# Minibinder variants against acyl carrier protein

The target is acyl carrier protein, a small acidic protein that carries growing acyl chains between biosynthetic enzymes. The site is a mostly helical surface where hydrophobic side chains lie among acidic ones.

Target sequence: MEITAPDVVDAIGSVMDELSHMQPDDAFADLDIDSLTLVEAAVILSNKFGVRVDEFELADAGNAHAAAAMLTNRLAPRNAS

Starting binder, 76 residues: SRQAVIAYMGGAIEYLTKAQKAEPNIPKKMFKKYQEKIDKMADLKKGAEAGEDLAKLNEKFQNRAQAIEILLERLQ

Backbone model:
Amino acid sequence: MEITAPDVVDAIGSVMDELSHMQPDDAFADLDIDSLTLVEAAVILSNKFGVRVDEFELADAGNAHAAAAMLTNRLAPRNAS
Amino acid sequence: SRQAVIAYMGGAIEYLTKAQKAEPNIPKKMFKKYQEKIDKMADLKKGAEAGEDLAKLNEKFQNRAQAIEILLERLQ
Repeated sequence: MEITAPDVVDAIGSVMDELSHMQPDDAFADLDIDSLTLVEAAVILSNKFGVRVDEFELADAGNAHAAAAMLTNRLAPRNAS
Repeated sequence: SRQAVIAYMGGAIEYLTKAQKAEPNIPKKMFKKYQEKIDKMADLKKGAEAGEDLAKLNEKFQNRAQAIEILLERLQ
């Protein structure tokens, strides 16, 4: 199964009220989020999708769109079945 | 069980509060922000005691607890 940008936005926004308005192309840096918030987002995604991702990798991705592509690459063999 | 989750929440709040106070490298601004997040974890525990959706509250609680612990470890 593919992880889409809306999947990432929904996973984070449903748990973190401060990010409930986030859009797929919004740069994480433009959302004025602190490192604790970014770490929390990484934890949410790791737990929800069964992958390991940290806040540095999210920061490198830059937005939910790129993060979805990164996560899909990590999940492809497991979710193909 | 609800009682087991509430006990877990209480223990985790206490542990993180002590860990934050013991951290020598935490900037004053960050201490305040972490404490605010811990205070909101206490609100989640109160919701669990009040009979709110336990699974959703625990999910939010665990994610926040893990995030705070990760950041405290990185300050060392």

All structures here are computed, and each outcome comes from a model's assessment of the predicted interface, not from a measurement.

At the start, binder helix 3 lies across target Val15, Leu36, Val39, Glu40, Val43, Ile44 and Asn47 and reaches Glu55 and Phe56. Helix 2 meets target Glu18 and Leu36. Each candidate is made from, and compared with, the current lead, initially the starting binder.

## 1. Binder position 67

With leucine in place of Ala67, the prediction is a probably worse binder. The alanine, on helix 3, sits against target Val39 and Glu40, whereas the leucine variant cannot be reliably placed on the target. A likely reason is that the helix lies too close here to admit a larger side chain. Alanine stays.

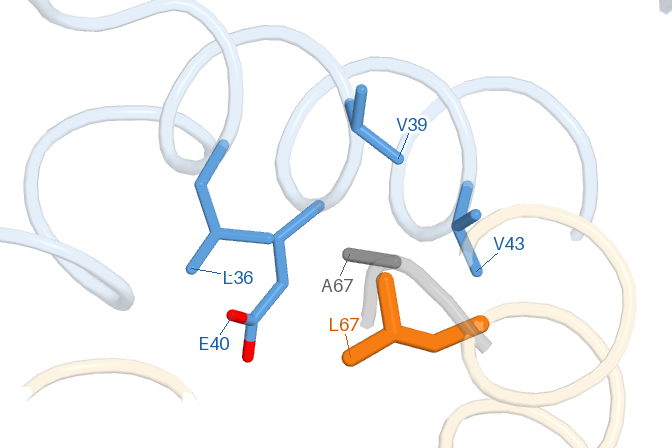
Leucine (orange, new) in place of binder Ala67 (gray, old), with target Leu36, Val39, Glu40 and Val43 in blue. Each close-up shows one of several predicted models, with close polar atoms joined by dashes; the text counts only contacts that most of the models share.

## 2. Binder position 67

The mutation is valine in place of Ala67, and the predicted hold on the target is looser. No dependable bound arrangement emerges. Valine is smaller than leucine but branches next to the backbone, so it may still crowd target Val39 and Glu40. It also favors helices less than alanine does. The current lead is unchanged.

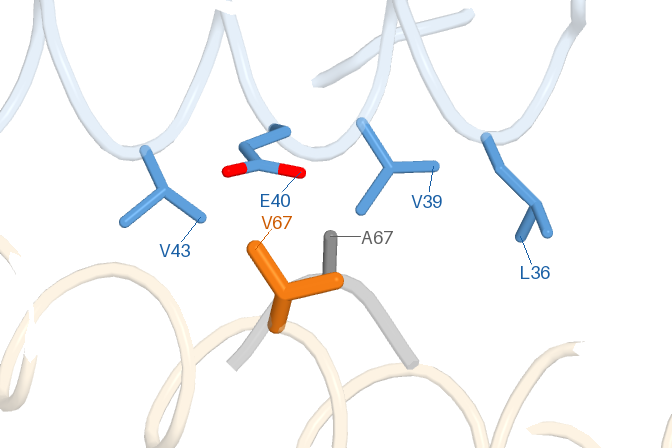
Valine in place of binder Ala67, with target Leu36, Val39, Glu40 and Val43.

## 3. Binder positions 60 and 67

With leucine in place of Lys60 and serine in place of Ala67, predicted binding is essentially unaffected. Position 60, also on helix 3, loses its contact with target Val15, while serine keeps alanine's contacts with Val39 and Glu40. Binder Met30 and Lys33 now reach target Leu36, and binder Lys37 loses its salt bridge to Glu18. Serine appears small enough to fit, although the paired mutations could mask each other's effects. Neither is kept.

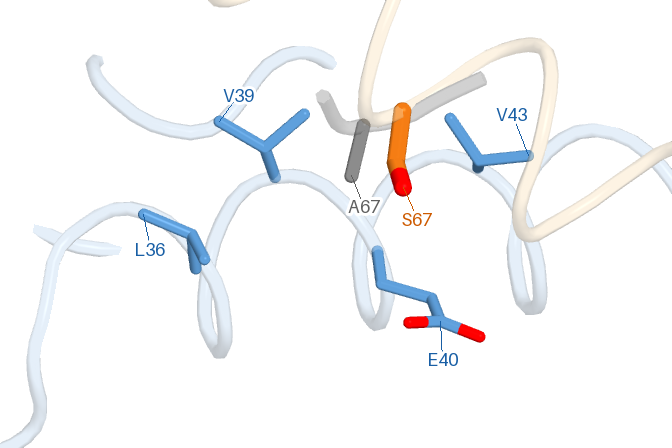
Serine in place of binder Ala67, with target Leu36, Val39, Glu40 and Val43.

## 4. Binder position 68

For valine in place of Ile68, the computed call is no real difference. Isoleucine rests against target Leu36, which the shorter valine only grazes, and binder Lys33 gains a contact with target Asp34. A little packing seems dispensable here, perhaps because other binder residues also cover Leu36. Isoleucine stays.

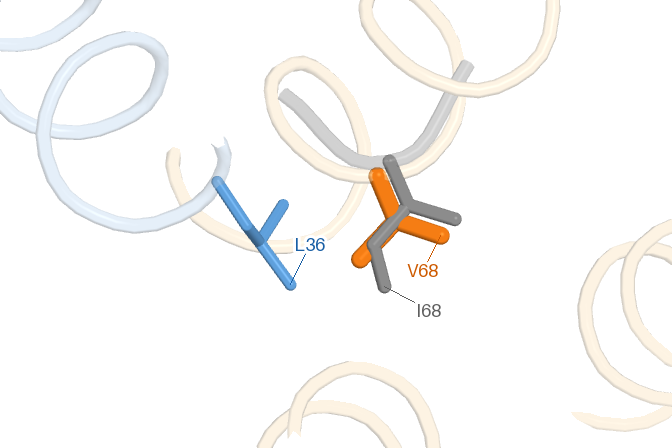
Valine in place of binder Ile68, with target Leu36.

## 5. Binder position 34

Tryptophan in place of Tyr34 is modelled as a probably neutral change. Either ring reaches from helix 2 to target Leu36, and binder Lys33 again picks up target Asp34. The larger ring finds no additional partner, which may be why it brings no gain. Tyrosine stays.

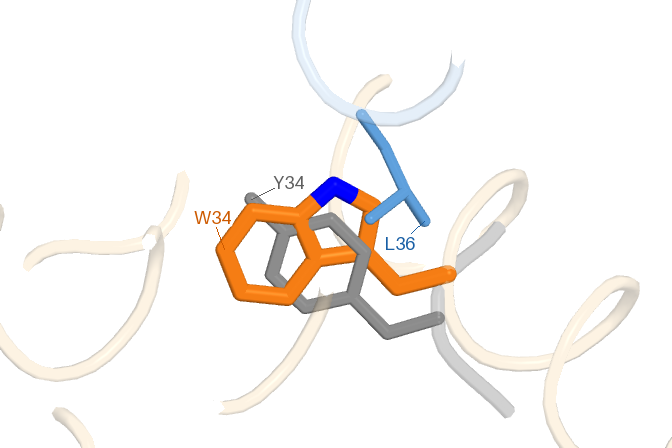
Tryptophan in place of binder Tyr34, with target Leu36.

## 6. Binder position 59

The mutation is methionine in place of Glu59, and the expected hold is neither tighter nor looser. The glutamate, on helix 3, lies against target Val15, while methionine hardly reaches it. A more hydrophobic side chain presumably offers little unless it actually buries surface. The mutation is not carried forward.

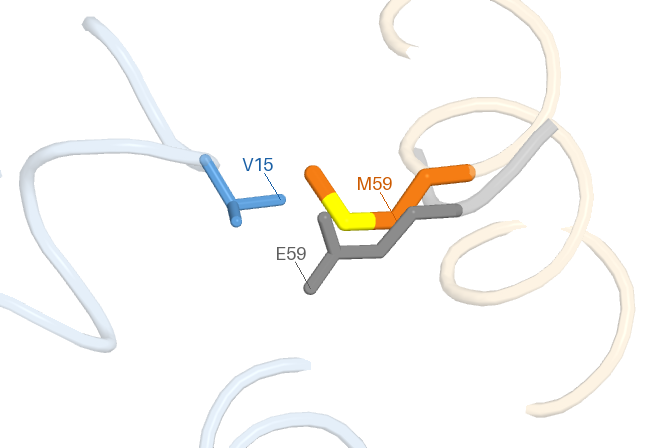
Methionine in place of binder Glu59, with target Val15.

## 7. Binder position 66

With valine in place of Gln66, modelled binding is about the same. Glutamine contacts target Val43 and forms a hydrogen bond with Asn47, and valine keeps only the Val43 contact. The bond seems to add little, as is common where water can satisfy the same groups. Glutamine stays.

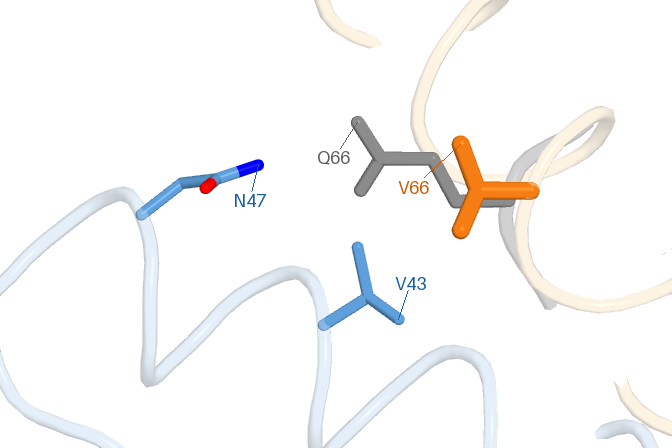
Valine in place of binder Gln66, with target Val43 and Asn47.

## 8. Binder position 64

For isoleucine in place of Arg64, the computed call is better binding. The arginine, on helix 3, lies along target Glu40 and forms a salt bridge with it. Isoleucine only brushes Glu40, and binder Lys33 gains a contact with target Asp34.

These contacts do not explain the gain, since a salt bridge is lost and the Lys33 contact also appears in neutral candidates. This candidate becomes the current lead.

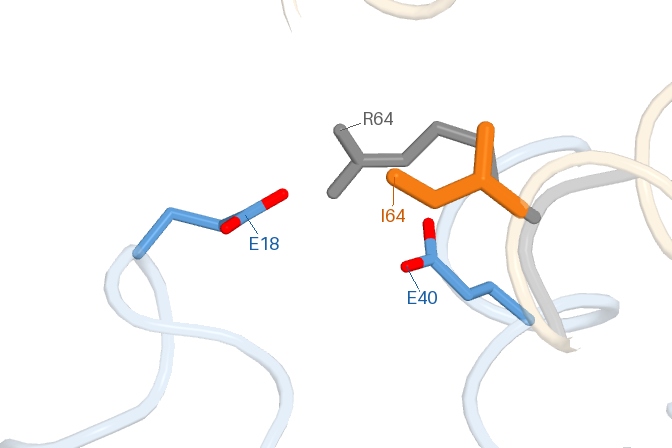
Isoleucine in place of binder Arg64, with target Glu18 and Glu40.

## 9. Binder position 66

Asparagine in place of Gln66 is probably neutral, according to the prediction. The shorter amide loses glutamine's contact with target Val43. Nearby, binder Asn63 trades its hydrogen bond to target Asn47 for one to the Glu40 backbone and meets Val15, while binder Lys37 settles against Glu40. These shifts may offset one another. The current lead keeps glutamine.

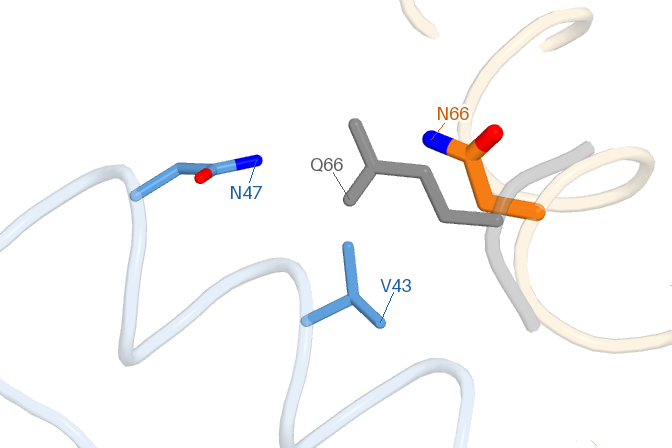
Asparagine in place of binder Gln66, with target Val43 and Asn47.

## 10. Binder positions 64 and 67

The mutations are histidine in place of Ile64 and tryptophan in place of Ala67, and the predicted hold is far looser. The current lead faces target Val39 and Glu40 here, but this candidate has no trustworthy placement. Crowding by tryptophan would agree with the leucine and valine results at position 67, though histidine's share cannot be separated. Both are dropped.

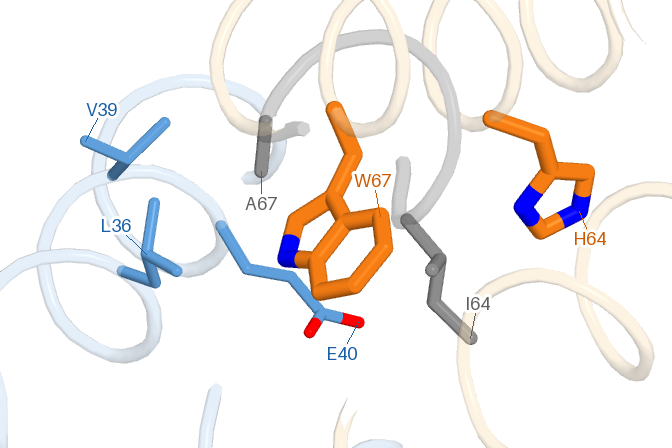
Histidine in place of binder Ile64 and tryptophan in place of Ala67, with target Leu36, Val39 and Glu40.

## 11. Binder position 37

With arginine in place of Lys37, expected binding is largely unaffected. The lysine, on helix 2, forms salt bridges with target Glu18 and Glu40 and leans on Leu36. Arginine keeps Glu40 and Leu36, loses Glu18 and adds a hydrogen bond to target Thr37. Binder Lys60 and Leu71 lose contact with target Val15 and Val39, respectively. Either long, positive side chain seems to suit this acidic spot. Lysine stays.

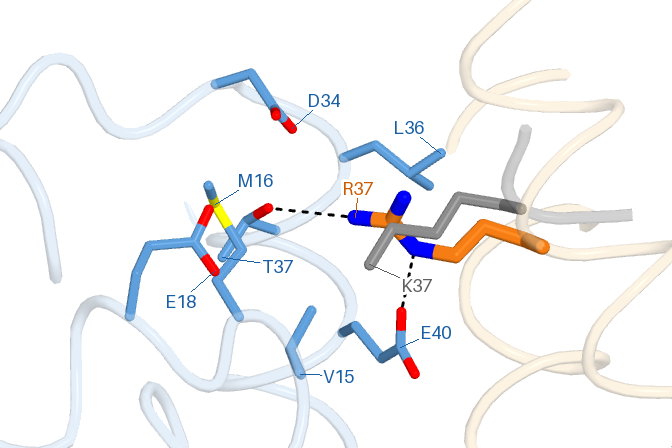
Arginine in place of binder Lys37, with target residues including Glu18, Leu36, Thr37 and Glu40.

## 12. Binder position 67

For methionine in place of Ala67, the computed call is far worse binding. Alanine's fit against target Val39 and Glu40 gives way to a complex too uncertain to interpret. Methionine is flexible and unbranched, which suggests that size, more than branching, is the limit here. Alanine stays.

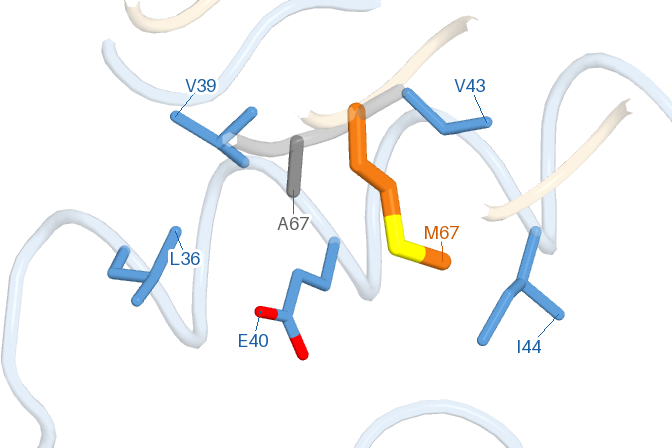
Methionine in place of binder Ala67, with target Leu36, Val39, Glu40, Val43 and Ile44.

## 13. Binder position 70

Leucine in place of Ile70 is predicted to be a probably neutral swap. Isoleucine, on helix 3, sits against target Val39, which leucine only skims. Binder Asn63 shifts from target Val43 and Asn47 to Val15 and the Glu40 backbone, and binder Lys37 adds packing against Glu40. The interface appears to absorb the change in shape. Isoleucine stays.

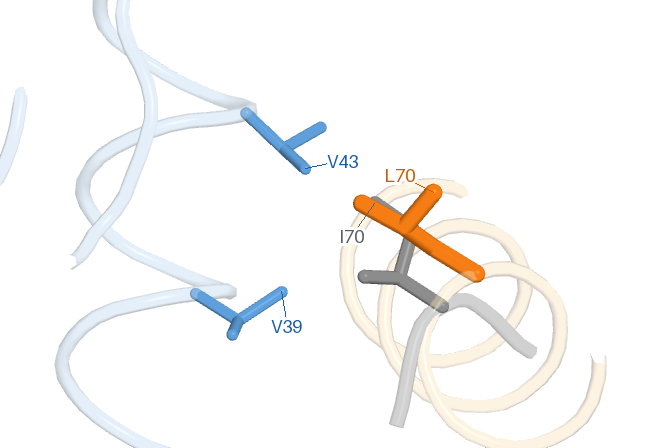
Leucine in place of binder Ile70, with target Val39 and Val43.

## 14. Binder position 37

The mutation is phenylalanine in place of Lys37, and the modelled hold is much looser. No reliable complex is obtained. A neutral ring could in principle cover target Leu36, but it cannot replace the salt bridges to Glu18 and Glu40. Since arginine is tolerated, lost charge is a plausible cause, possibly along with the ring's rigid bulk. Lysine stays.

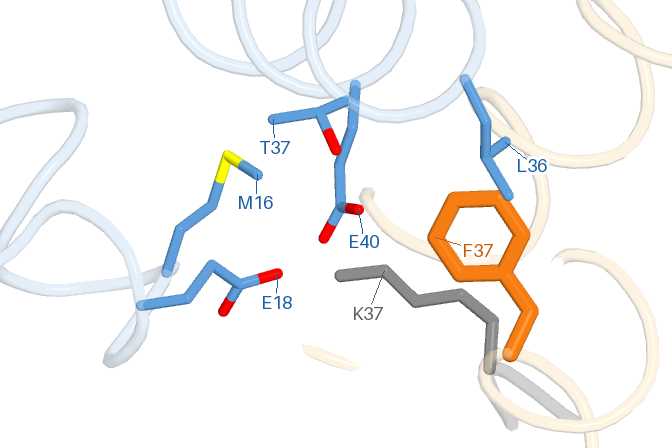
Phenylalanine in place of binder Lys37, overlaid on the current lead's pose, with target Met16, Glu18, Leu36, Thr37 and Glu40.

## 15. Binder position 74

With glutamine in place of Arg74, predicted binding is worse. Near the end of helix 3, arginine forms a salt bridge with target Glu55 and lies against Phe56. Glutamine keeps the Phe56 contact but offers Glu55 only a hydrogen bond. With both partners still engaged, the missing charge is the likely cost. Arginine stays.

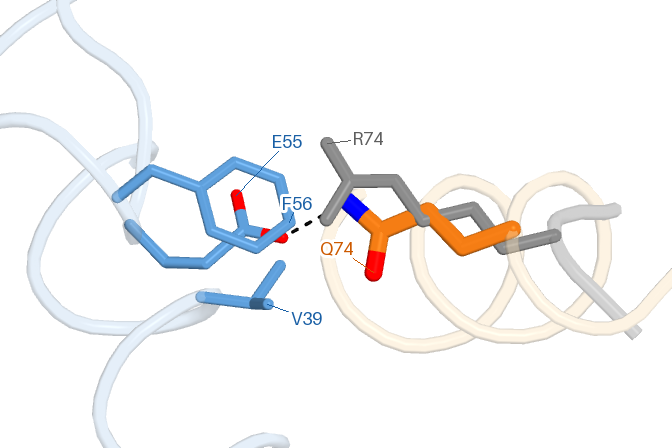
Glutamine in place of binder Arg74, with target Val39, Glu55 and Phe56.

## 16. Binder position 71

For tyrosine in place of Leu71, the computed call is far better binding. Leucine, on helix 3, contacts target Leu36 and Val39, while tyrosine contacts only Leu36. The contacts of helix 2 shift too: binder Met30 meets target Asp34, and binder Lys37 gains packing and a hydrogen bond with target Thr37. Binder Tyr34 leaves Leu36, and binder Lys33 and Lys37 lose salt bridges to target Asp34 and Glu18, respectively.

The ring may help the two helices seat better around Leu36, though its own contacts do not account for so large a gain. This candidate, carrying Ile64 and Tyr71, becomes the current lead.

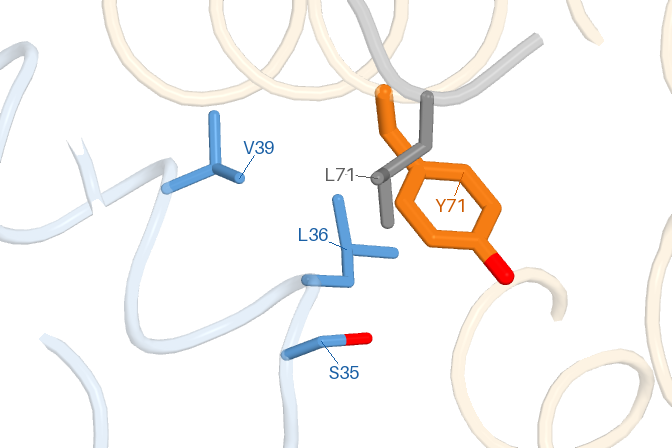
Tyrosine in place of binder Leu71, with target Ser35, Leu36 and Val39.

## 17. Binder positions 10 and 63

With alanine in place of both Gly10 and Asn63, the prediction is a probably better binder. Position 10, on helix 1, has no persistent target contact before or after. At position 63, alanine keeps the contact with target Ile44 but gives up Val43 and the hydrogen bond to Asn47. Binder Lys37 regains its salt bridge to target Glu18, binder Lys40 forms one with Asp17, and binder Lys56 hydrogen-bonds to the backbone of target Ser14.

Alanine may steady either helix, or allow a closer approach at position 63, but neither mutation can be credited alone. Both enter the current lead.

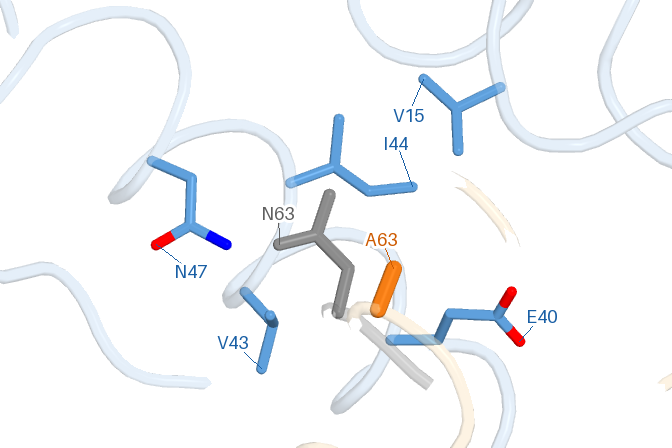
Alanine in place of binder Asn63, with target Val15, Glu40, Val43, Ile44 and Asn47.

## 18. Binder position 64

The mutation is glutamate in place of Ile64, and the predicted hold is far looser. Where isoleucine scarcely meets target Glu40, glutamate brings a second negative charge close to it. Binder Lys37 loses its links to target Glu18 and Thr37, although binder Lys40 gains a hydrogen bond to the backbone of target Val15. Charge repulsion probably unsettles the area, so even a position with little contact can matter. Isoleucine stays.

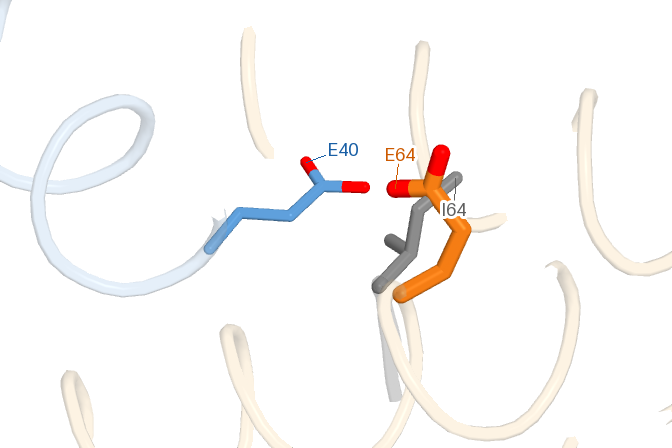
Glutamate in place of binder Ile64, with target Glu40.

## The resulting design

Candidate 17 is the best overall and is predicted to bind far better than the start. It carries alanine in place of Gly10 and Asn63, isoleucine in place of Arg64 and tyrosine in place of Leu71, and its interface is modelled with confidence.

Final sequence: SRQAVIAYMAGAIEYLTKAQKAEPNIPKKMFKKYQEKIDKMADLKKGAEAGEDLAKLNEKFQAIAQAIEIYLERLQ

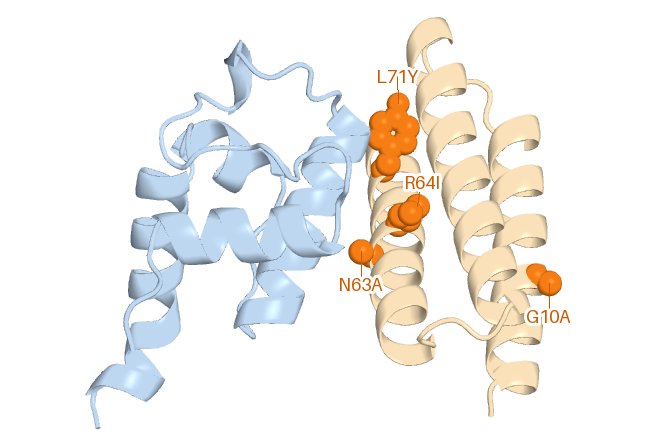
The whole final complex, with the target in pale blue, the binder in pale orange and side chains that differ from the start as orange spheres.

## What this target wants from a binder

The predictions favor a largely hydrophobic face on helix 3 over target Leu36, Val39, Val43 and Ile44. Binder position 67 needs a very small side chain: alanine fits, and serine appears tolerated. Position 71 does much better with tyrosine than leucine, and position 64 does best with uncharged isoleucine among the residues tried. Alanines at 10 and 63 are favored as a pair. The substitutions tried at 34, 59, 66, 68 and 70 make little difference.

Around that face, the predictions favor positive side chains: lysine or arginine at binder position 37, near target Glu18 and Glu40, and arginine at 74, against target Glu55 and Phe56. A salt bridge is not automatically the best option, as position 64 shows. The choices to avoid are valine or anything larger at 67, a negative charge at 64, and loss of the positive charge at 37 or 74.